A nanobody against a Halobacteriovorax response regulatory domain

The starting design is a 112-residue nanobody modelled against a response regulatory domain-containing protein from an unclassified Halobacteriovorax, with all three CDRs resting on a largely helical surface. The structures and binding outcomes that follow all come from calculation, and none has been measured.

Target sequence: MKFSGKMVLVVDDDERFIRLMKLYLEELDLIVESCESLKETYEVLDTYSPDLVLLDLNMTNEFGGEFLVLRNENKKLKKIPVCICSANQDYMIAKTVIDLGVNDYIVKPVEKDLLLKKVSKILKRSEV

Starting nanobody: EVQLVESGGGLVQAGGSLRLSCVASGISSRLLLIAWYRQPPGNERDWVATIYKDDTDYADSVKGRFTVSRDNAKNTLYLQMNSLEPEDTATYYCWDFFFRIWGQGTLVTVSS

Predicted starting complex, target first:
């Protein structure tokens, strides 16, 4: 399955993880951009709307879940699908971010076939 | 801006009870994932309890004595502290996990 012309924004402060996501998502013919902080993410989202955000929860001095709260108060941003991709396994944190309306949740380390399956599923729903 | 304000601290005799309040304003006024921490004099902050909706979790040292609850209409989190011990003497803080915001704290002193 190919999604030519669609864009995924990877929000993570781990350069190696970003490079891995670019490599994996290339198989779907996706444009992959990245941000290493929430500040950068908000600036980028003022400029363009990605078709999916891959969001890390634990970044240096930040909790990525903050983005979900602010997204849900913004009609434009709320339309953008979000998949969490994080090492976090805390039950209350996971329950809270799911209740905020994320489209999927992937626990690191990320397995390629699972990532491609979940991303493809989200992007197919957005085409409706 | 996001603010958390604790109140209800004071001096109490060992075995007594006290109820703390944490009032949220700004973005955190939704009270998503909030915790109580405490800082005994000269020590680091220790986790006390966490609440999300009806889900609660407590540190072993306070289980059965402390109860966290909330009133969403008032954007207020409560910590009911029963059977207080001198070891519970600390400045109590609430913490918003999503926005990483501390309140200013309220002092609890438990005398023997």
């Amino acid at each position: 399955m190919k999604f030519s012309g669609k864009m995924v924004l990877v929000v993570d402060d781990d350069e190696r993880f970003i490079r891995l996501m670019k490599l994996y998502l290339e198989e779907l013919d996706l444009i992959v951009e990245s941000c290493e902080s929430l500040k950068e993410t908000y600036e980028v989202l003022d400029t363009y709307s990605p078709d999916l955000v891959l969001l890390d929860l634990n970044m240096t001095n930040e909790f990525g879940g903050e983005f979900l709260v602010l997204r849900n108060e913004n009609k434009k941003l709320k339309k953008i699908p979000v998949c969490i991709c994080s090492a976090n396994q805390d039950y209350m944190i996971a329950k809270t971010v799911i209740d905020l309306g994320v489209n999927d949740y992937i626990v690191k380390p990320v397995e390629k076939d699972l990532l491609l399956k979940k991303v493809s599923k989200i992007l197919k729903r957005s085409e409706v | 801006e996001v603010q958390l304000v604790e109140s209800g601290g004071g001096l109490v005799q060992a075995g007594g009870s006290l109820r703390l309040s944490c009032v949220a304003s700004g973005i955190s006024s939704r009270l998503l994932l909030i915790a109580w921490y405490r800082q005994p004099p000269g020590n680091e902050r220790d986790w006390v309890a966490t609440i999300y909706k009806d889900d609660t979790d407590y540190a072993d040292s306070v289980k059965g004595r402390f109860t966290v609850s909330r009133d969403n209409a008032k954007n207020t989190l409560y910590l009911q502290m029963n059977s207080l011990e001198p070891e519970d003497t600390a400045t109590y803080y609430c913490w918003d996990f999503f926005f990483r915001i501390w309140g200013q704290g309220t002092l609890v002193t438990v005398s023997s």

Numbering runs sequentially along each chain rather than following an antibody scheme. In CDR3, F97, F98 and F99 cover a mostly hydrophobic patch that includes target F63, V69, I93 and L100, while R100 lies against target E62 and F63. CDR1 places L32 on target V69 and L33 on target M92 and I93, and its R30 forms a salt bridge with target E73. In CDR2, T50 and Y52 meet target M92, Y52 and K53 make polar contacts with target D99, and D55 pairs with target K95. This design is the first lead.

1. F98→I replaces the central CDR3 ring, which contacts target F63, G65, V69, T96 and L100. Predicted binding is essentially unchanged, and the starting design remains the current lead. Isoleucine keeps target F63 and V69 and adds E66, but misses G65, T96 and L100. Binder L33 picks up target T96, which may partly compensate, while binder F97 loses target I93.

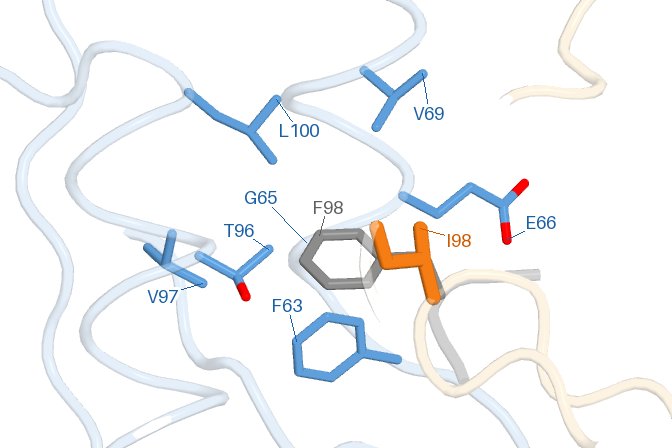
F98→I among target F63, V69, T96 and L100, with the old side chain gray, the new one orange and target residues blue. These views use one predicted model apiece and draw its polar contacts as dashes; the text counts only contacts that most of the models share.

2. F97→T puts a small polar residue in place of the CDR3 phenylalanine lying on target F63 and I93. The substitution is predicted to strengthen binding and enters the current lead. Threonine only grazes target I93, but binder F98 now reaches that residue, and binder R30 settles against target V69. Some contacts go, including the salt bridge from binder D55 to target K95. Removing one of two adjacent rings may let the other seat better.

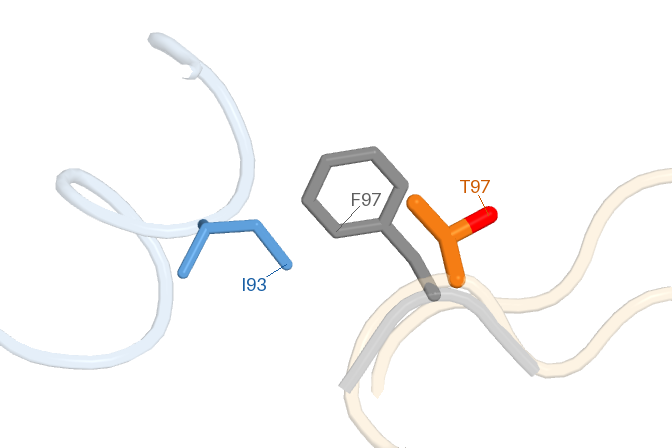
F97→T beside target I93, with the old binder laid onto the new pose.

3. R30→F/L32→G/F99→Y alters CDR1 and CDR3 together. In the current lead, R30 pairs with target E73, L32 touches target L100, and F99 covers target F63, G65, E66 and V69. Predicted binding is greatly reduced, and the nanobody cannot be placed reliably. Losing the charge, deleting the leucine side chain or adding a hydroxyl to a packed ring could each be responsible.

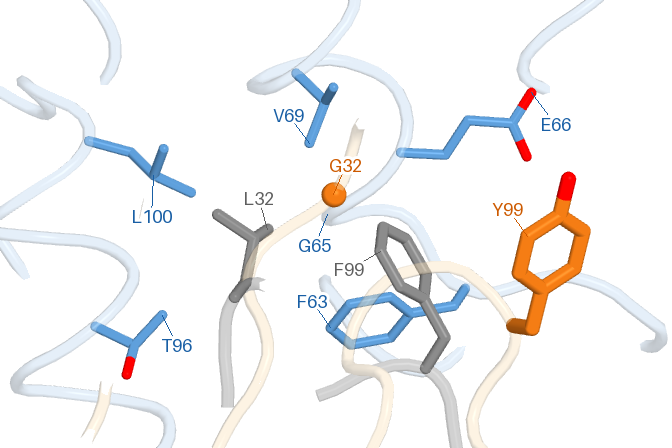
F99→Y and L32→G near target F63, E66, V69 and L100.

4. R30→H/Y52→F/F98→I changes the arginine paired with target E73, the CDR2 tyrosine hydrogen-bonded to target D99, and the ring spanning target F63, I93 and L100. This variant scores far below the current lead in the calculation. The pose shifts, H30 makes no lasting contact, F52 stays on its helix without the hydrogen bond, and I98 reaches only target F63, E66 and V69. Polar anchoring and hydrophobic coverage shrink together, so the cost cannot be assigned to one substitution.

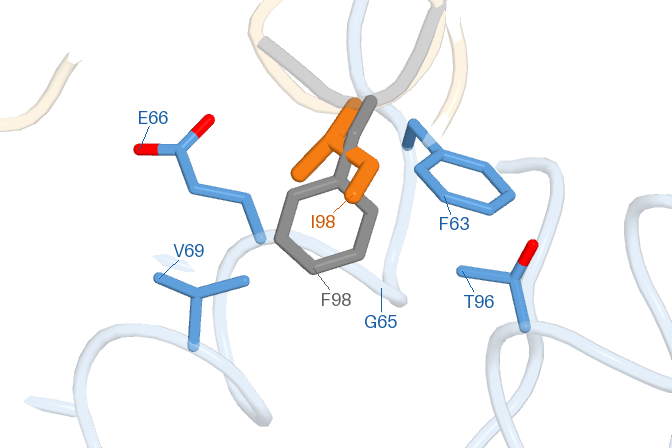
F98→I near target F63, E66, V69 and T96, with the old binder laid onto the new pose.

5. F98→L exchanges the ring contacting target F63, G65, I93, T96, V97 and L100 for a branched aliphatic side chain. The calculation disfavors it. In a shifted pose, leucine keeps target F63, G65 and T96 but loses I93, V97 and L100. Since isoleucine was tolerated beside binder F97, the ring at 98 probably matters more when its neighbor is a small threonine.

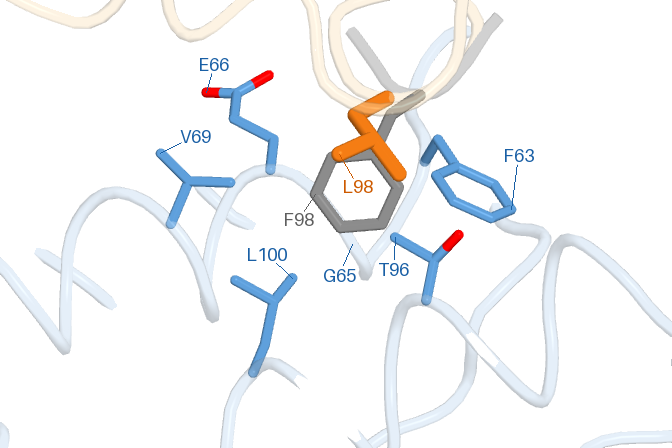
F98→L near target F63, G65, T96 and L100, with the old binder laid onto the new pose.

6. L33→T shortens the CDR1 leucine resting on target M92 and makes it more polar. Predicted binding is reduced. T33 has no consistent partner, and a new contact between binder L31 and target V69 does not make up the difference. Reaching this helix appears to need a longer, nonpolar side chain.

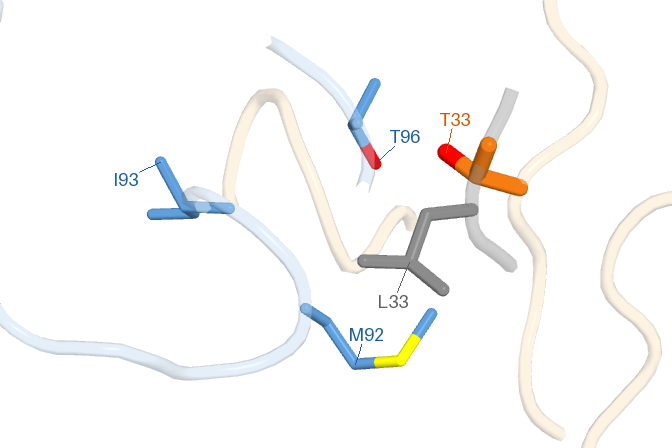
L33→T facing target M92, I93 and T96.

7. I34→M/D57→E/T97→Y changes a CDR1 and a CDR2 residue that make no regular target contact, along with the threonine grazing target I93. The combination is computed to be unfavorable. M34 stays out of contact, E57 reaches target M92, and Y97 only brushes target F63 and I93. Binder F98 loses target I93, consistent with adjacent rings competing for space, although the other substitutions may contribute.

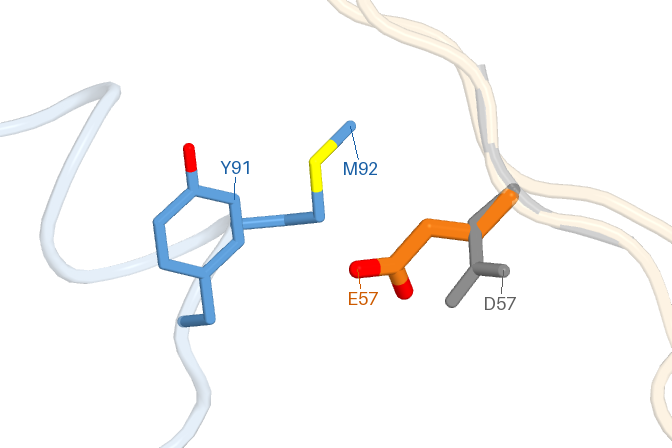
D57→E beside target Y91 and M92, with the old binder laid onto the new pose.

8. L32→I/Y52→L/F98→G touches every CDR. L32 contacts target L100, Y52 lies along target M92, K95 and T96 while bonding to D99, and F98 fills the central patch. These substitutions are predicted to weaken binding severely, and no trustworthy pose emerges. Glycine at 98 removes a major packing group and makes the loop more flexible, a plausible cause that this variant does not isolate.

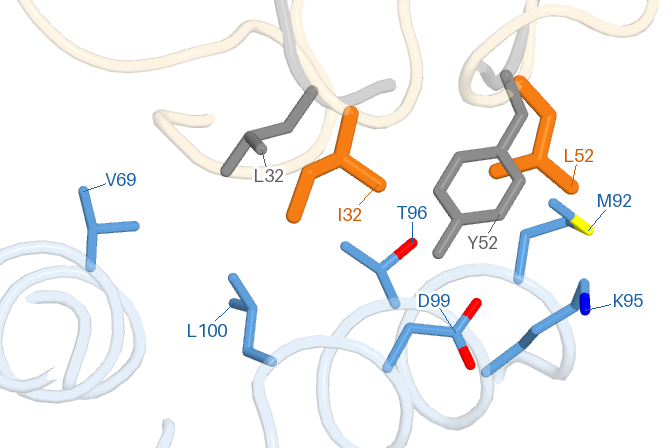
Y52→L and L32→I near target V69, M92, D99 and L100, with the variant laid onto the earlier design's pose.

9. R100→K keeps the positive charge in CDR3 but removes the guanidinium group that now hydrogen-bonds to target N58. Predicted binding is improved, and the current lead carries K100 alongside T97. Lysine makes no persistent target contact here, so the contacts do not explain the gain. The bond to N58 appears dispensable.

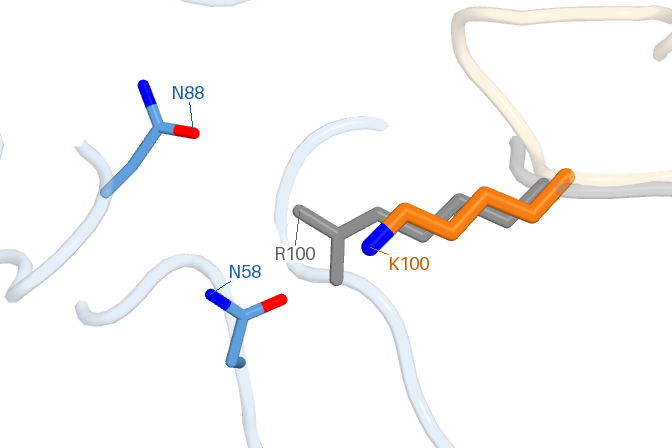
R100→K near target N58 and N88.

10. I27→E/F98→Y/F99→I adds a charge in CDR1, where I27 touches target V69, and alters the CDR3 rings that cover the surface from target F63 and E66 across to L100. The calculation strongly disfavors this variant. The nanobody adopts a different pose, with E27 and I99 out of stable contact and Y98 touching only target V69. Added polarity and altered shape probably suit this hydrophobic patch poorly, though their effects cannot be separated.

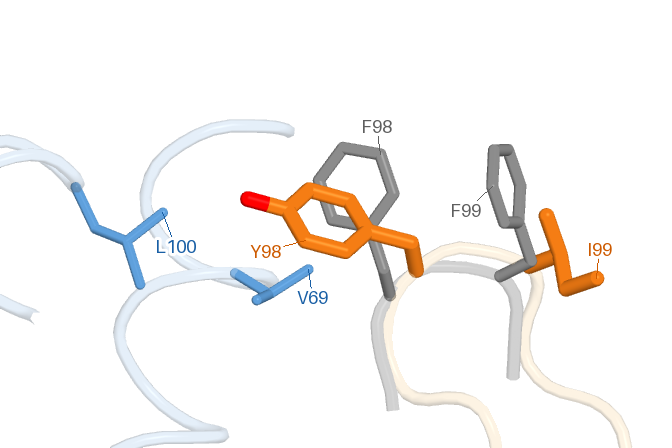
F98→Y and F99→I near target V69 and L100, with the old binder laid onto the new pose.

11. T97→Y, on its own, enlarges the residue that lightly contacts target I93. Predicted binding falls sharply. The tyrosine merely skims target F63, gaining little surface for its bulk. With binder F98 still next door, there may be no room for it to pack well.

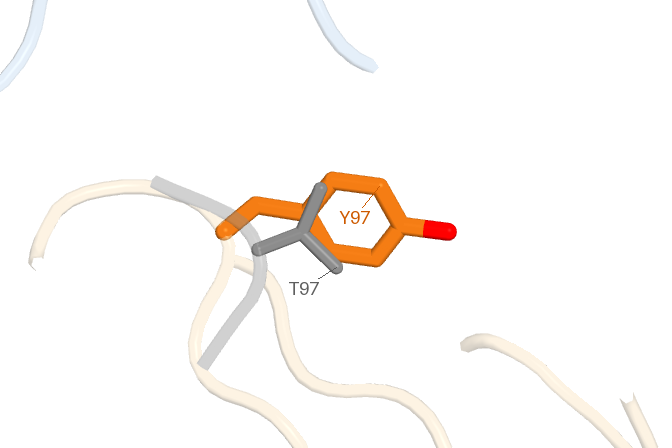
T97→Y, with the old binder laid onto the new pose and no target residue close enough to draw.

12. D57→E/T97→Y/K100→R combines a change at the threonine beside target I93 with changes at positions currently lacking regular contacts. The computed result is far below the current lead. The pose shifts, E57 meets target M92, Y97 meets target I93, and R100 hydrogen-bonds to target N58 and the backbone of E62. However, binder F98 again loses target I93. The added contacts do not rescue a design with Y97 beside F98.

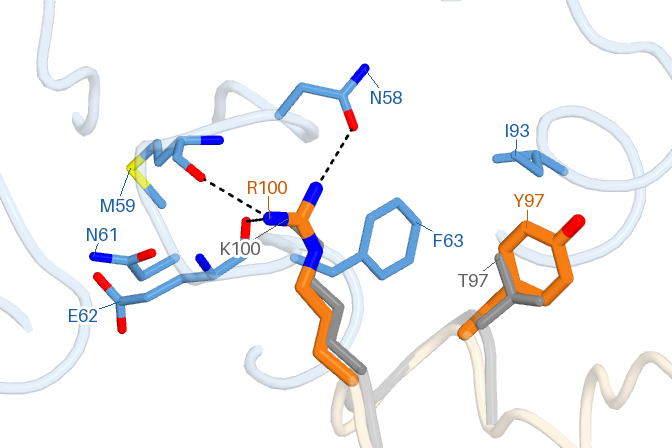
K100→R and T97→Y near target N58, E62, F63 and I93, with the old binder laid onto the new pose.

13. Y52→S/T97→Y/F98→I trims the tyrosine that lies along the target's M92 helix and bonds to D99, enlarges the threonine near target I93, and replaces the central ring. The calculation favors this variant, and all three substitutions join the current lead. In a shifted pose, Y97 packs against target F63 and I93, while I98 contacts target F63 and E66. S52 only grazes the helix, binder K53 loses its salt bridge to target D99, and binder D54 gains one to target K95. Smaller side chains at 98 and 52 may together let Y97 seat properly, but no substitution can be credited alone.

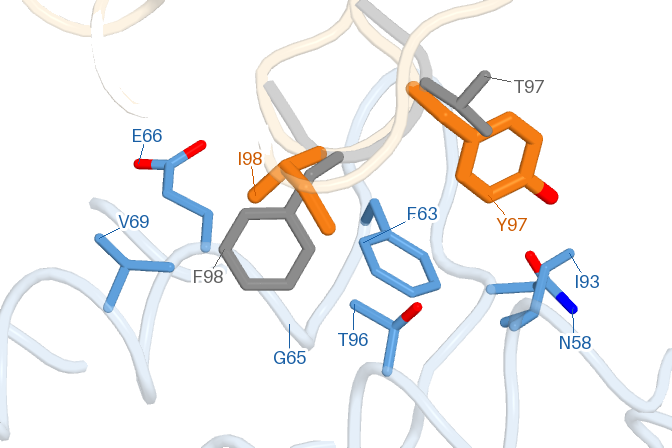
F98→I and T97→Y among target F63, E66, V69 and I93, with the old binder laid onto the new pose.

14. S52→T/D55→F/F99→Y enlarges the serine skimming target M92 and T96, the aspartate against target M92, and the ring on target E66 and V69. Predicted binding is much reduced, and the position of the nanobody becomes uncertain. Both variants containing Y99 have now lost a dependable pose, which casts suspicion on its hydroxyl, though extra bulk in CDR2 could also be responsible here.

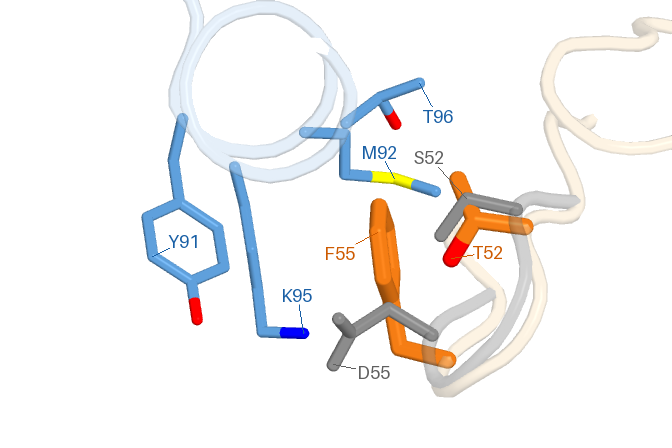
D55→F and S52→T near target Y91, M92, K95 and T96, with the variant laid onto the earlier design's pose.

15. L32→F/I51→M/K100→N changes the leucine on target V69, a CDR2 isoleucine just brushing target M92, and the lysine that now lies against target E62 and F63. The set is predicted to weaken binding. F32 adds target L100 and M51 changes little, but N100 only grazes target N61, and binder R30 loses target V69. Giving up a long, positive side chain beside acidic target E62 may outweigh the added packing.

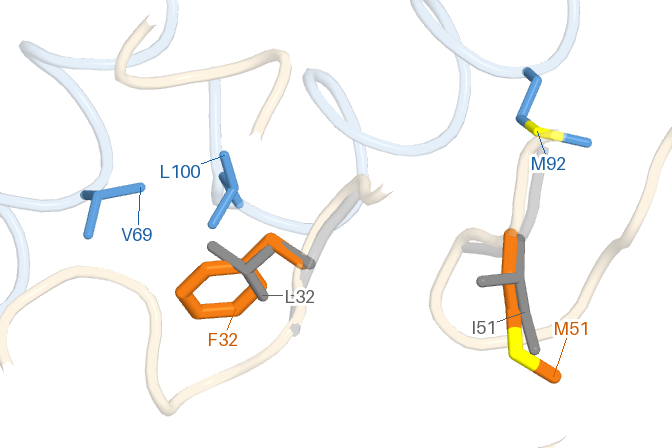
L32→F and I51→M near target V69, M92 and L100.

16. K100→Y replaces the lysine against target E62 and F63 with an uncharged ring. In the calculation it scores below the current lead. Tyrosine keeps those contacts and adds target N61, while binder R30 again loses target V69. Packing alone seems insufficient here, suggesting that lysine's charge or flexibility helps.

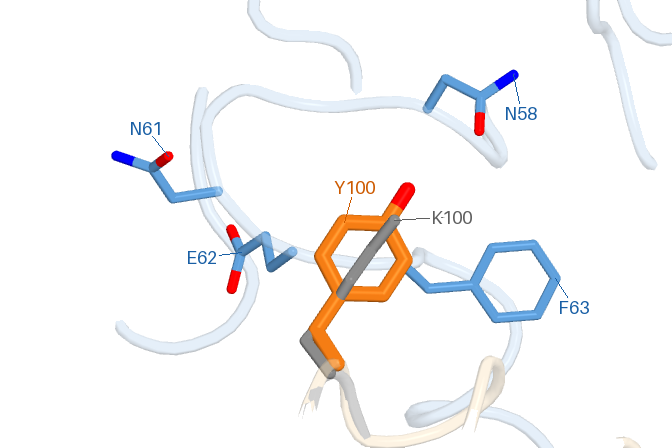
K100→Y beside target N58, N61, E62 and F63.

The best design overall is variant 13, which differs from the start by Y52→S/F97→Y/F98→I/R100→K. Its predicted binding is greatly improved over the starting design, although the modelled interface carries only moderate confidence.

Final nanobody: EVQLVESGGGLVQAGGSLRLSCVASGISSRLLLIAWYRQPPGNERDWVATISKDDTDYADSVKGRFTVSRDNAKNTLYLQMNSLEPEDTATYYCWDYIFKIWGQGTLVTVSS

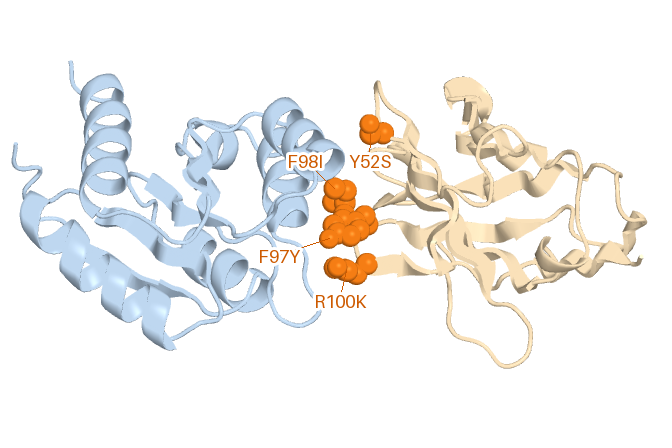
The final complex, with the target pale blue, the binder pale orange and the side chains that differ from the start as orange spheres.

The predictions favor hydrophobic coverage of target F63, V69 and I93, carried mainly by binder positions 97 to 99. They prefer a single ring between positions 97 and 98: either T97 with F98 or, best, Y97 with I98 in the company of S52. Phenylalanine at 99 and leucines at 32 and 33 complete that surface, although among these only position 33 was changed alone. Binder T50 and D55 rest against target M92.

Around this core, the favored design places complementary charges, with binder R30 at target E73, binder D54 at target K95 and binder K100 near target E62. Lysine is the preferred residue at 100, though the reason is uncertain. Polar bonds to target N58 and D99 appear optional, and binder D54 lies close to the like charge of target D99, a possible remaining weakness.

The calculations argue against Y97 beside F98, a smaller residue at 98 while 97 is threonine, and a short polar residue at 33. More tentatively, because these changes came only in combinations, they also argue against replacing R30 or F99 and against glycine at 32 or 98.